The target is a polyketide cyclase, or possibly one domain of it. The site lies where a helix, several strands and their neighboring loops meet, and the binder is a nanobody.

Target sequence: MMVQRAKTLSISIGCPPAQVCEFVNNPANLPQWAKGLCKSARPAGDHWLLDTPSGELFLRFVPPNPFGVLDHFVGAPGGEVYVPMRVIANGEGSELLFTLFQSPTLPDAAFAADEKLVAQDLLSLKALLEAAR

Starting nanobody: QVQLQESGGGLVQAGGSLRVSCAASGRISSRDTMAWFRQAPGKEREFLAAMDGDGITNYGDSVRGRFTISRDYAKNSVDLQLDGLRPEDTAVYYCAAWKSIGYSGAALLLAYWGQGTQVTVSS

Structure prediction before any mutation:
């Protein structure tokens, strides 16, 4: 049984979980905060298409749910990767969790570069949501 | 499209040195991570060295101190200087690159590999 290295990033957001989920669960908002991932997003049936630095990727979220689960899948025709995200209550605000997995062939330098980008994206998301309150 | 082209492989005697180079074209830029791997027959691909867009390096344990990664940002290339070569270093050497988009799980879909260059170290 193989277990990949994982790192969970978290950020506290001064908005209730429902507000955070509503914003994040709408892929049209991704270009505003997930700036490492995509420049634009457009709907395409049961998934979305993202314009990314690596070309067009698809994205789909798990079904809407009341549990703060924002898991989604990002990929191309050859396969997809799982991206777990969770929102939990933190007092009157939220704690947003984002887990990165390191595939066996990904060097530590590449994993660290992605971690840095996710940290910046989470800061952008926090700033956007808190400014809108 | 991204293409990675390795060069510089060849035959060298034990104790000798080689420099292998990888030229990147297409969407790979100075901000992306580039790395070297090798694969000997019947063995799994082994990580050797990587350099990210900020110049931060990391090395595999088996080659630390003997191999040196460097980048020429003007040529958009990455080199690996191979010193103190041993017969055990005989392998196909592969260049790899990753577009960093903040989704490390997606790296399998965004990894680019060269065709490899053969390095053979004779006793």
């Amino acid at each position: 049984m193989m277990v990949q290295r994982a790192k969970t990033l978290s950020i506290s957001i001064g908005c209730p979980p429902a507000q955070v989920c509503e914003f994040v669960n709408n892929p049209a908002n991704l270009p505003q905060w997930a700036k490492g991932l995509c420049k634009s997003a457009r709907p395409a049936g049961d998934h979305w298409l993202l314009d990314t630095p690596s070309g067009e990727l698809f994205l789909r979220f798990v079904p809407p749910n009341p549990f703060g689960v924002l898991d989604h899948f990002v990929g191309a025709p050859g396969g997809e990767v799982y991206v777990p995200m969770r929102v939990i209550a933190n007092g009157e605000g939220s704690e947003l969790l984002f887990t990165l997995f390191q595939s066996p062939t990904l060097p530590d330098a590449a994993f660290a570069a992605d971690e840095k980008l996710v940290a910046q994206d989470l800061l952008s998301l926090k700033a956007l949501l808190e400014a809108a309150r | 499209q991204v293409q990675l082209q390795e060069s510089g492989g060849g035959l060298v005697q034990a104790g000798g040195s080689l420099r292998v180079s990888c030229a990147a074209s297409g969407r790979i830029s100075s901000r992306d991570t580039m790395a070297w791997f090798r694969q000997a027959p019947g063995k799994e691909r082994e990580f050797l060295a990587a350099m990210d867009g900020d110049g931060i390096t990391n090395y595999g344990d088996s080659v630390r101190g003997r191999f040196t990664i460097s980048r020429d940002y003007a040529k958009n290339s990455v080199d690996l200087q191979l010193d103190g070569l041993r017969p055990e270093d005989t392998a196909v050497y592969y260049c790899a690159a990753w577009k960093s988009i903040g989704y490390s799980g997606a790296a399998l879909l965004l990894a680019y590999w060269g065709q490899g260059t053969q390095v053979t170290v004779s006793s």

Residues are numbered sequentially along each chain, not by an antibody scheme. All structures and binding effects here are predicted by computation rather than measured in a laboratory. Each round makes substitutions in the template, the best design so far.

Round 1. What does N58E, in the nanobody's CDR2, do?

Prediction: Computed binding goes up, and N58E enters the template. Asn58 touches target Asp108 and hydrogen-bonds to the backbone of target Ala109. Glu58 adds contact with target Pro107 and a backbone bond at Asp108. A carboxylate suits the exposed amides at the start of a helix, which may outweigh the like charge of Asp108 and a salt bridge lost elsewhere.

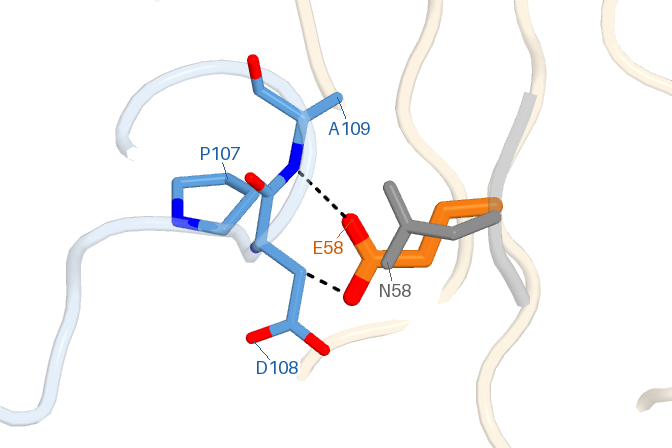
N58E beside target Pro107, Asp108 and Ala109, with the old side chain gray, the new one orange and target residues blue. Only one of the repeated predictions is pictured each time, with dashes for its possible hydrogen bonds; a bond that most other predictions lack is treated as absent in the text.

Round 2. How do S100F, G102S and L108I fare together in CDR3?

Prediction: Predicted affinity falls, so the template stands. Phe100 rests on target Leu117, which serine only grazed, and Ile108 meets target Ser103. Position 102 trades a backbone bond to target Asp114 for bonds to target Gly36, Leu37 and Asp121. These contacts do not readily explain the decline.

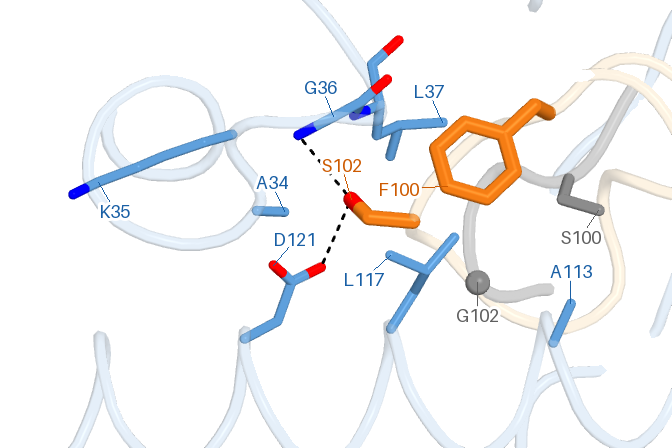
G102S and S100F near target Gly36, Leu37, Leu117 and Asp121.

Round 3. What follows from S104R in CDR3?

Prediction: This variant is a poorer predicted binder and is dropped. Ser104 touches target Leu100 and Phe111 and bonds to target Asp114 through both side chain and backbone. Arginine keeps the backbone bond and lies against target Ala110, while nearby CDR3 contacts disappear. This pose may lack room for it.

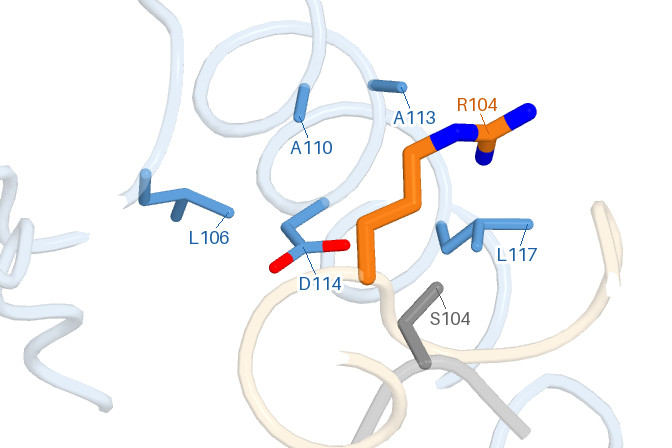
S104R near target Ala110 and Asp114, with the old binder overlaid on the new pose.

Round 4. What happens with I101E, Y103R and G105I in CDR3?

Prediction: Predicted affinity rises sharply, and all three join the template. The pose shifts. Arg103 leaves tyrosine's contacts with target His72, Val74, Val83 and Phe98 to form a salt bridge with target Asp114. It also bonds to target Gly36, backbone to backbone, and lies along target Leu37, Leu117 and Val118. Ile105 reaches target Val81, which glycine only brushed, and its backbone bonds to Asp114. Glu101 retains only target Pro53. Charge pairing and nonpolar burial plausibly help, but the credit is shared.

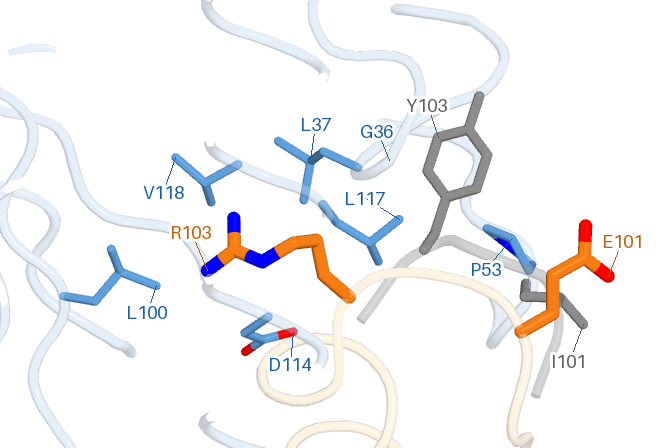
Y103R and I101E near target Pro53, Asp114 and Leu117, with the old binder overlaid on the new pose.

Round 5. How does CDR3 take G102V, R103N and L109I?

Prediction: Computed binding goes down steeply, and the set is discarded. The complex cannot be modelled reliably, so new contacts are unknown. Asparagine cannot reproduce the salt bridge to target Asp114, while branching at 102 or 109 might crowd the loop.

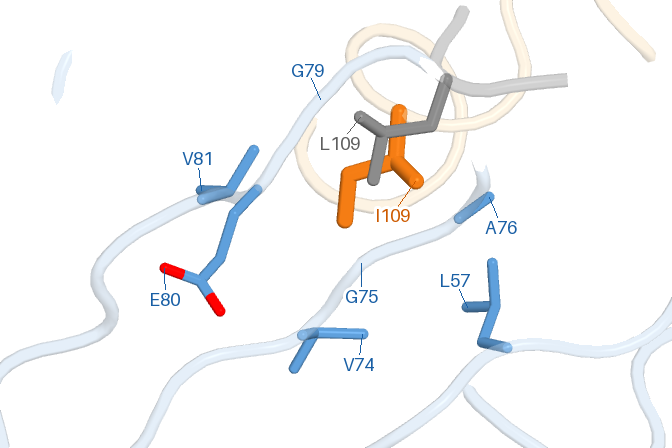
L109I with target Leu57, Val74, Gly75 and Val81.

Round 6. What about G102P, A106G and A107V, also in CDR3?

Prediction: The combination is computed to be strongly unfavorable and is not kept. The original residues make only glancing contact. In a different pose, Pro102 sits among target Leu37, Cys38 and Leu57, Val107 meets target Leu117, and Gly106 contributes little. Altered backbone flexibility may reshape the loop.

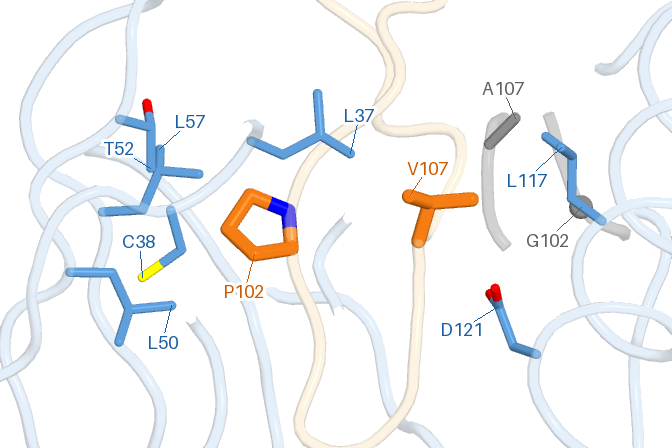
G102P and A107V near target Leu37, Cys38 and Leu117, with the old binder overlaid on the new pose.

Round 7. What is the effect of K99L, early in CDR3?

Prediction: The nanobody is predicted to bind much more weakly, so lysine stays. Lys99 touches target Ser54, whereas leucine finds no lasting partner. The pose shifts and the binder's Arg103 loses contact with target Gly36, Leu37 and Val118, suggesting that lysine helps position the loop.

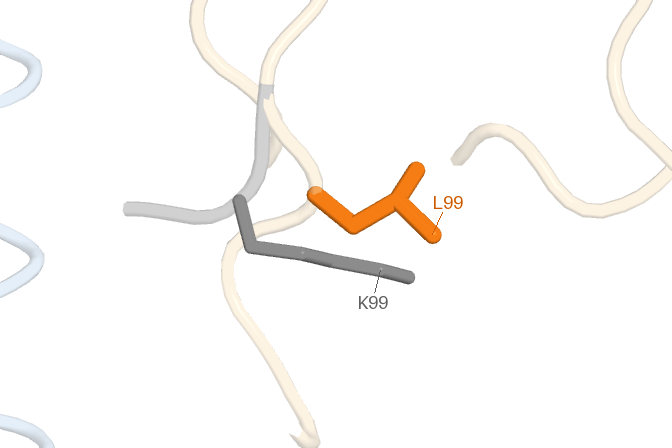
K99L, with the old binder overlaid on the new pose and no target residue close enough to draw.

Round 8. Where do E101Y, R103H and L108N take the design?

Prediction: Predicted affinity falls a long way, leaving the template unchanged. In a shifted pose, Tyr101 adds hydrogen bonds to target Leu37 and Ser54. His103 moves toward target His72 and Phe98, giving up the salt bridge, and Asn108 loses leucine's contact with target Leu106. The new bonds apparently cannot repay these losses.

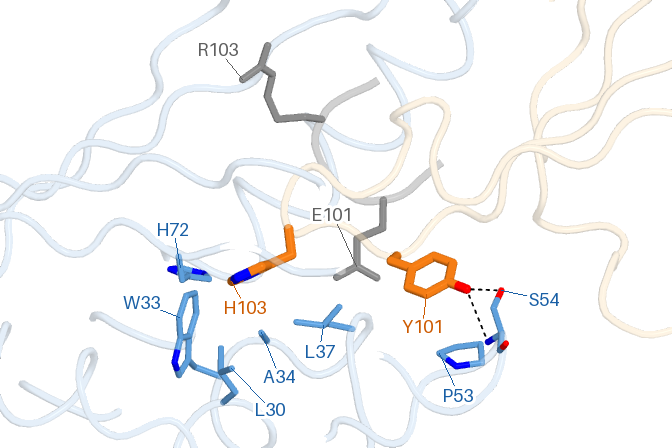
R103H and E101Y near target Leu37, Ser54 and His72, with the old binder overlaid on the new pose.

Round 9. What does S104R do in the current template?

Prediction: It makes a far better predicted binder and is carried forward. Arginine gives up serine's hydrogen bond to target Ala110 but still touches that residue, adds target Ala113 and keeps the backbone bond to target Asp114. The binder's Ile105 also gains target Leu106. Unlike in round 3, serine has no contact with target Leu100 or Phe111 to lose, so the pose adopted in round 4 probably lets a long side chain lie along the helix.

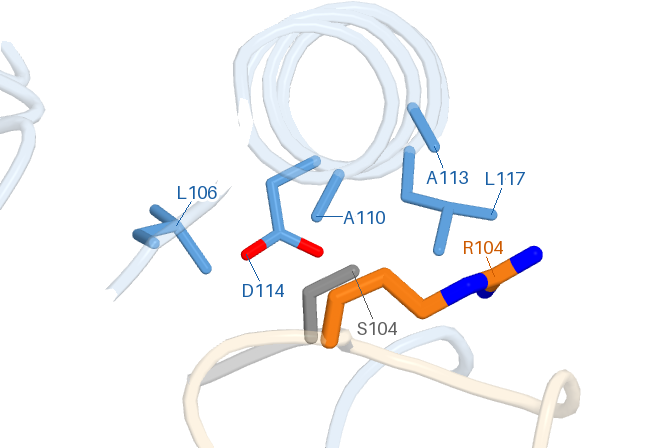
S104R beside target Ala110, Ala113 and Asp114.

Round 10. How do G102L, R103A and I105V perform in CDR3?

Prediction: Computed binding goes down, and none is retained. Leu102, like glycine, makes little contact. Ala103 touches target Leu37 and Thr52 but cannot pair with target Asp114, and Val105 exchanges target Val81 and Leu106 for Val74. The binder's Arg104 leaves the helix for target Gly36 and Leu37, perhaps partly replacing Arg103.

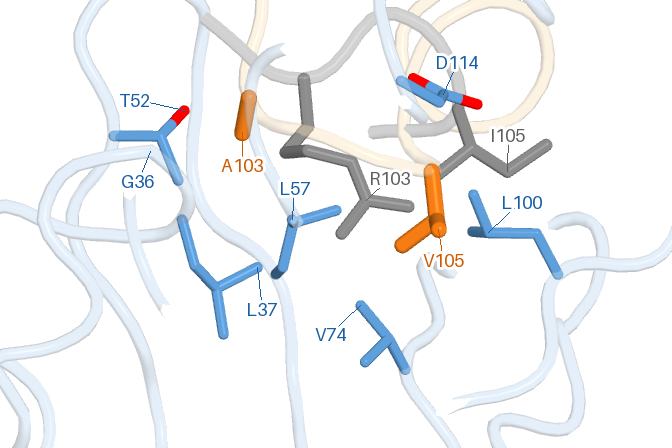
R103A and I105V near target Leu37, Thr52, Val74 and Asp114.

Round 11. What comes of L110F, late in CDR3?

Prediction: The substitution is computed to be unfavorable, so leucine remains. Phenylalanine keeps leucine's contacts with target Ser54, Gly55, Leu57 and Ala76 and adds Glu56. However, the binder's Leu109 loses Leu57, so the ring may crowd its neighbor.

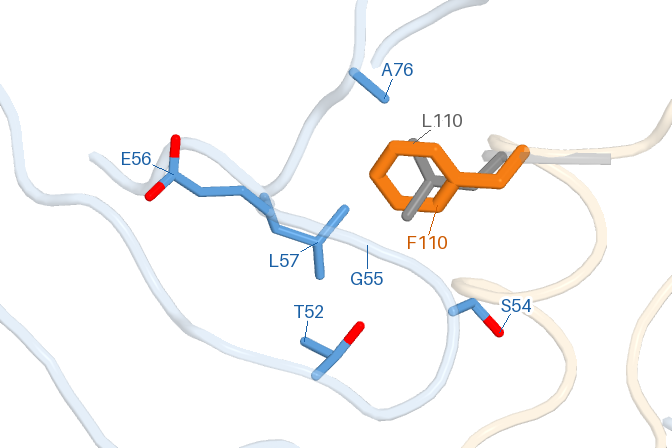
L110F with target Ser54, Glu56, Leu57 and Ala76.

Round 12. What does W98M change at the base of CDR3?

Prediction: Predicted affinity falls, and the template keeps tryptophan. Trp98 rests against target Pro107, while methionine makes no consistent contact. A broad aromatic face probably suits proline better than a flexible chain does.

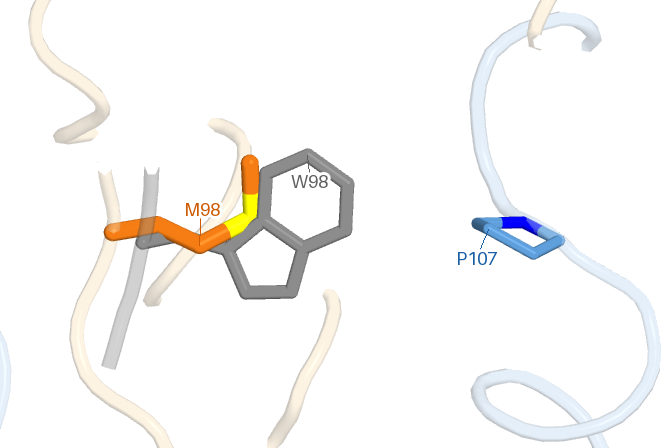
W98M beside target Pro107.

Round 13. How does L109Q fare in CDR3?

Prediction: The result is a much poorer predicted binder, which is set aside. Leu109 nestles among target Leu57, Val74, Gly79 and Val81, and glutamine keeps only Gly79. The binder's Ile105 also loses its bond to target Asp114. A polar amide seems ill suited to this greasy patch.

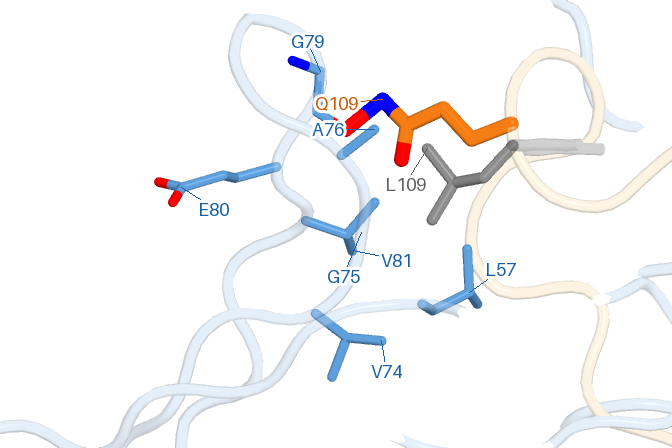
L109Q near target Leu57, Val74, Gly79 and Val81.

Round 14. What do R103H, R104K and L110T do together?

Prediction: Computed binding goes down markedly, so the template holds. His103 preserves most of arginine's contacts and bonds to target Asp121, but lacks the salt bridge. Lys104 loses target Ala113. Thr110 replaces leucine's packing with a hydrogen bond to target Ser54. Any of these could contribute.

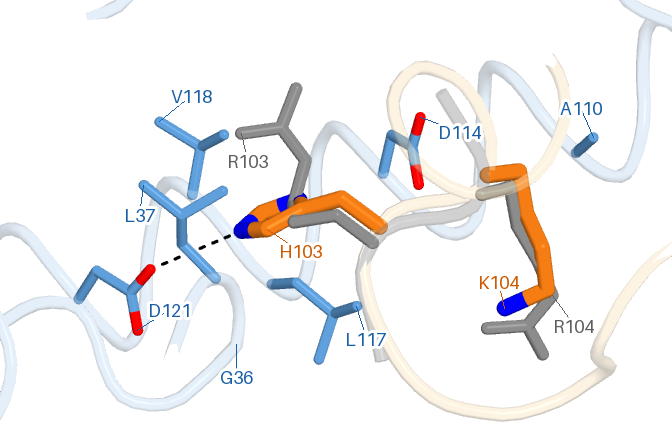
R103H and R104K near target Ala110, Asp114 and Asp121.

Round 15. What results from G102S, I105F and A107G in CDR3?

Prediction: This design is predicted to bind far more weakly and is not adopted. Ser102 gains a bond to target Ser54, and position 107 stays peripheral. Phe105 reaches target Leu37 and Val74 but loses target Leu106 and the backbone bond to Asp114. The pose shifts, possibly to accommodate the ring.

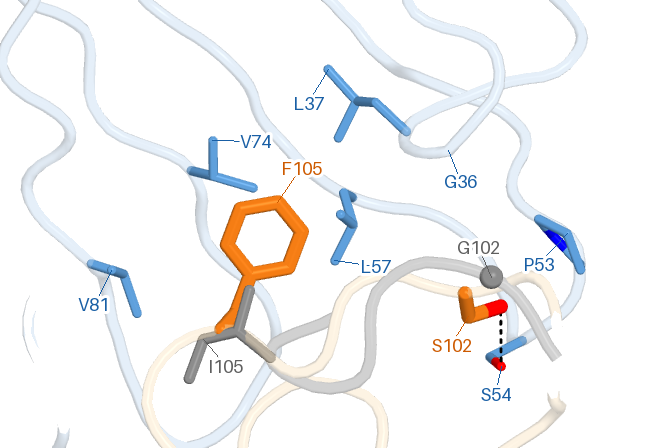
I105F and G102S near target Leu37, Ser54, Val74 and Val81.

Round 16. What is the effect of R103D in CDR3?

Prediction: Predicted affinity falls drastically, and arginine stays. No trustworthy pose emerges. Aspartate is short and would bring negative charge toward target Asp114, arginine's partner, so this single substitution supports an important role for Arg103.

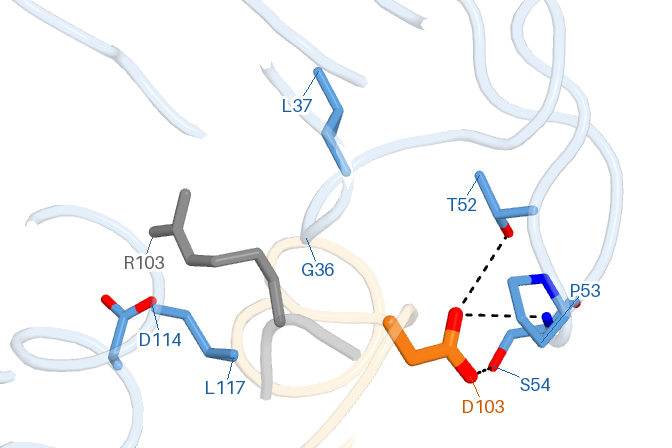
R103D with target Gly36, Leu37, Asp114 and Leu117.

The best design overall comes from round 9 and carries N58E, I101E, Y103R, S104R and G105I. It is a far better predicted binder than the starting nanobody, with a confidently modelled interface.

Final nanobody: QVQLQESGGGLVQAGGSLRVSCAASGRISSRDTMAWFRQAPGKEREFLAAMDGDGITEYGDSVRGRFTISRDYAKNSVDLQLDGLRPEDTAVYYCAAWKSEGRRIAALLLAYWGQGTQVTVSS

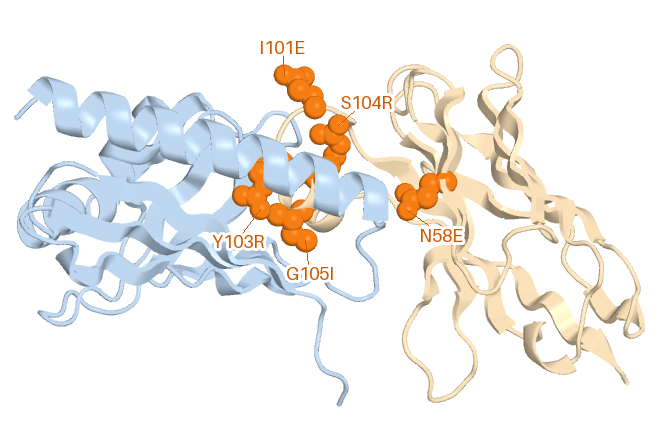
The final complex, with the target pale blue, the binder pale orange and side chains that differ from the start as orange spheres.

The predictions favor a CDR3 anchored around target Asp114, with Arg103 supplying a salt bridge and the backbones of binder residues 104 and 105 supplying hydrogen bonds. In that pose, arginine at 104 suits the helix surface. Aliphatic side chains at binder positions 105, 109 and 110 cover the patch around target Leu57, Val74 and Val81. The binder's Trp98 and framework Phe47 meet target Pro107, Glu58 engages the start of the helix, and Lys99 appears to support the loop.

The predictions argue against an acid at binder position 103, a polar amide at 109, an aromatic ring at 110, and replacing Trp98 with methionine or Lys99 with leucine. Keeping Gly102 is prudent, although it is only ever replaced alongside other residues.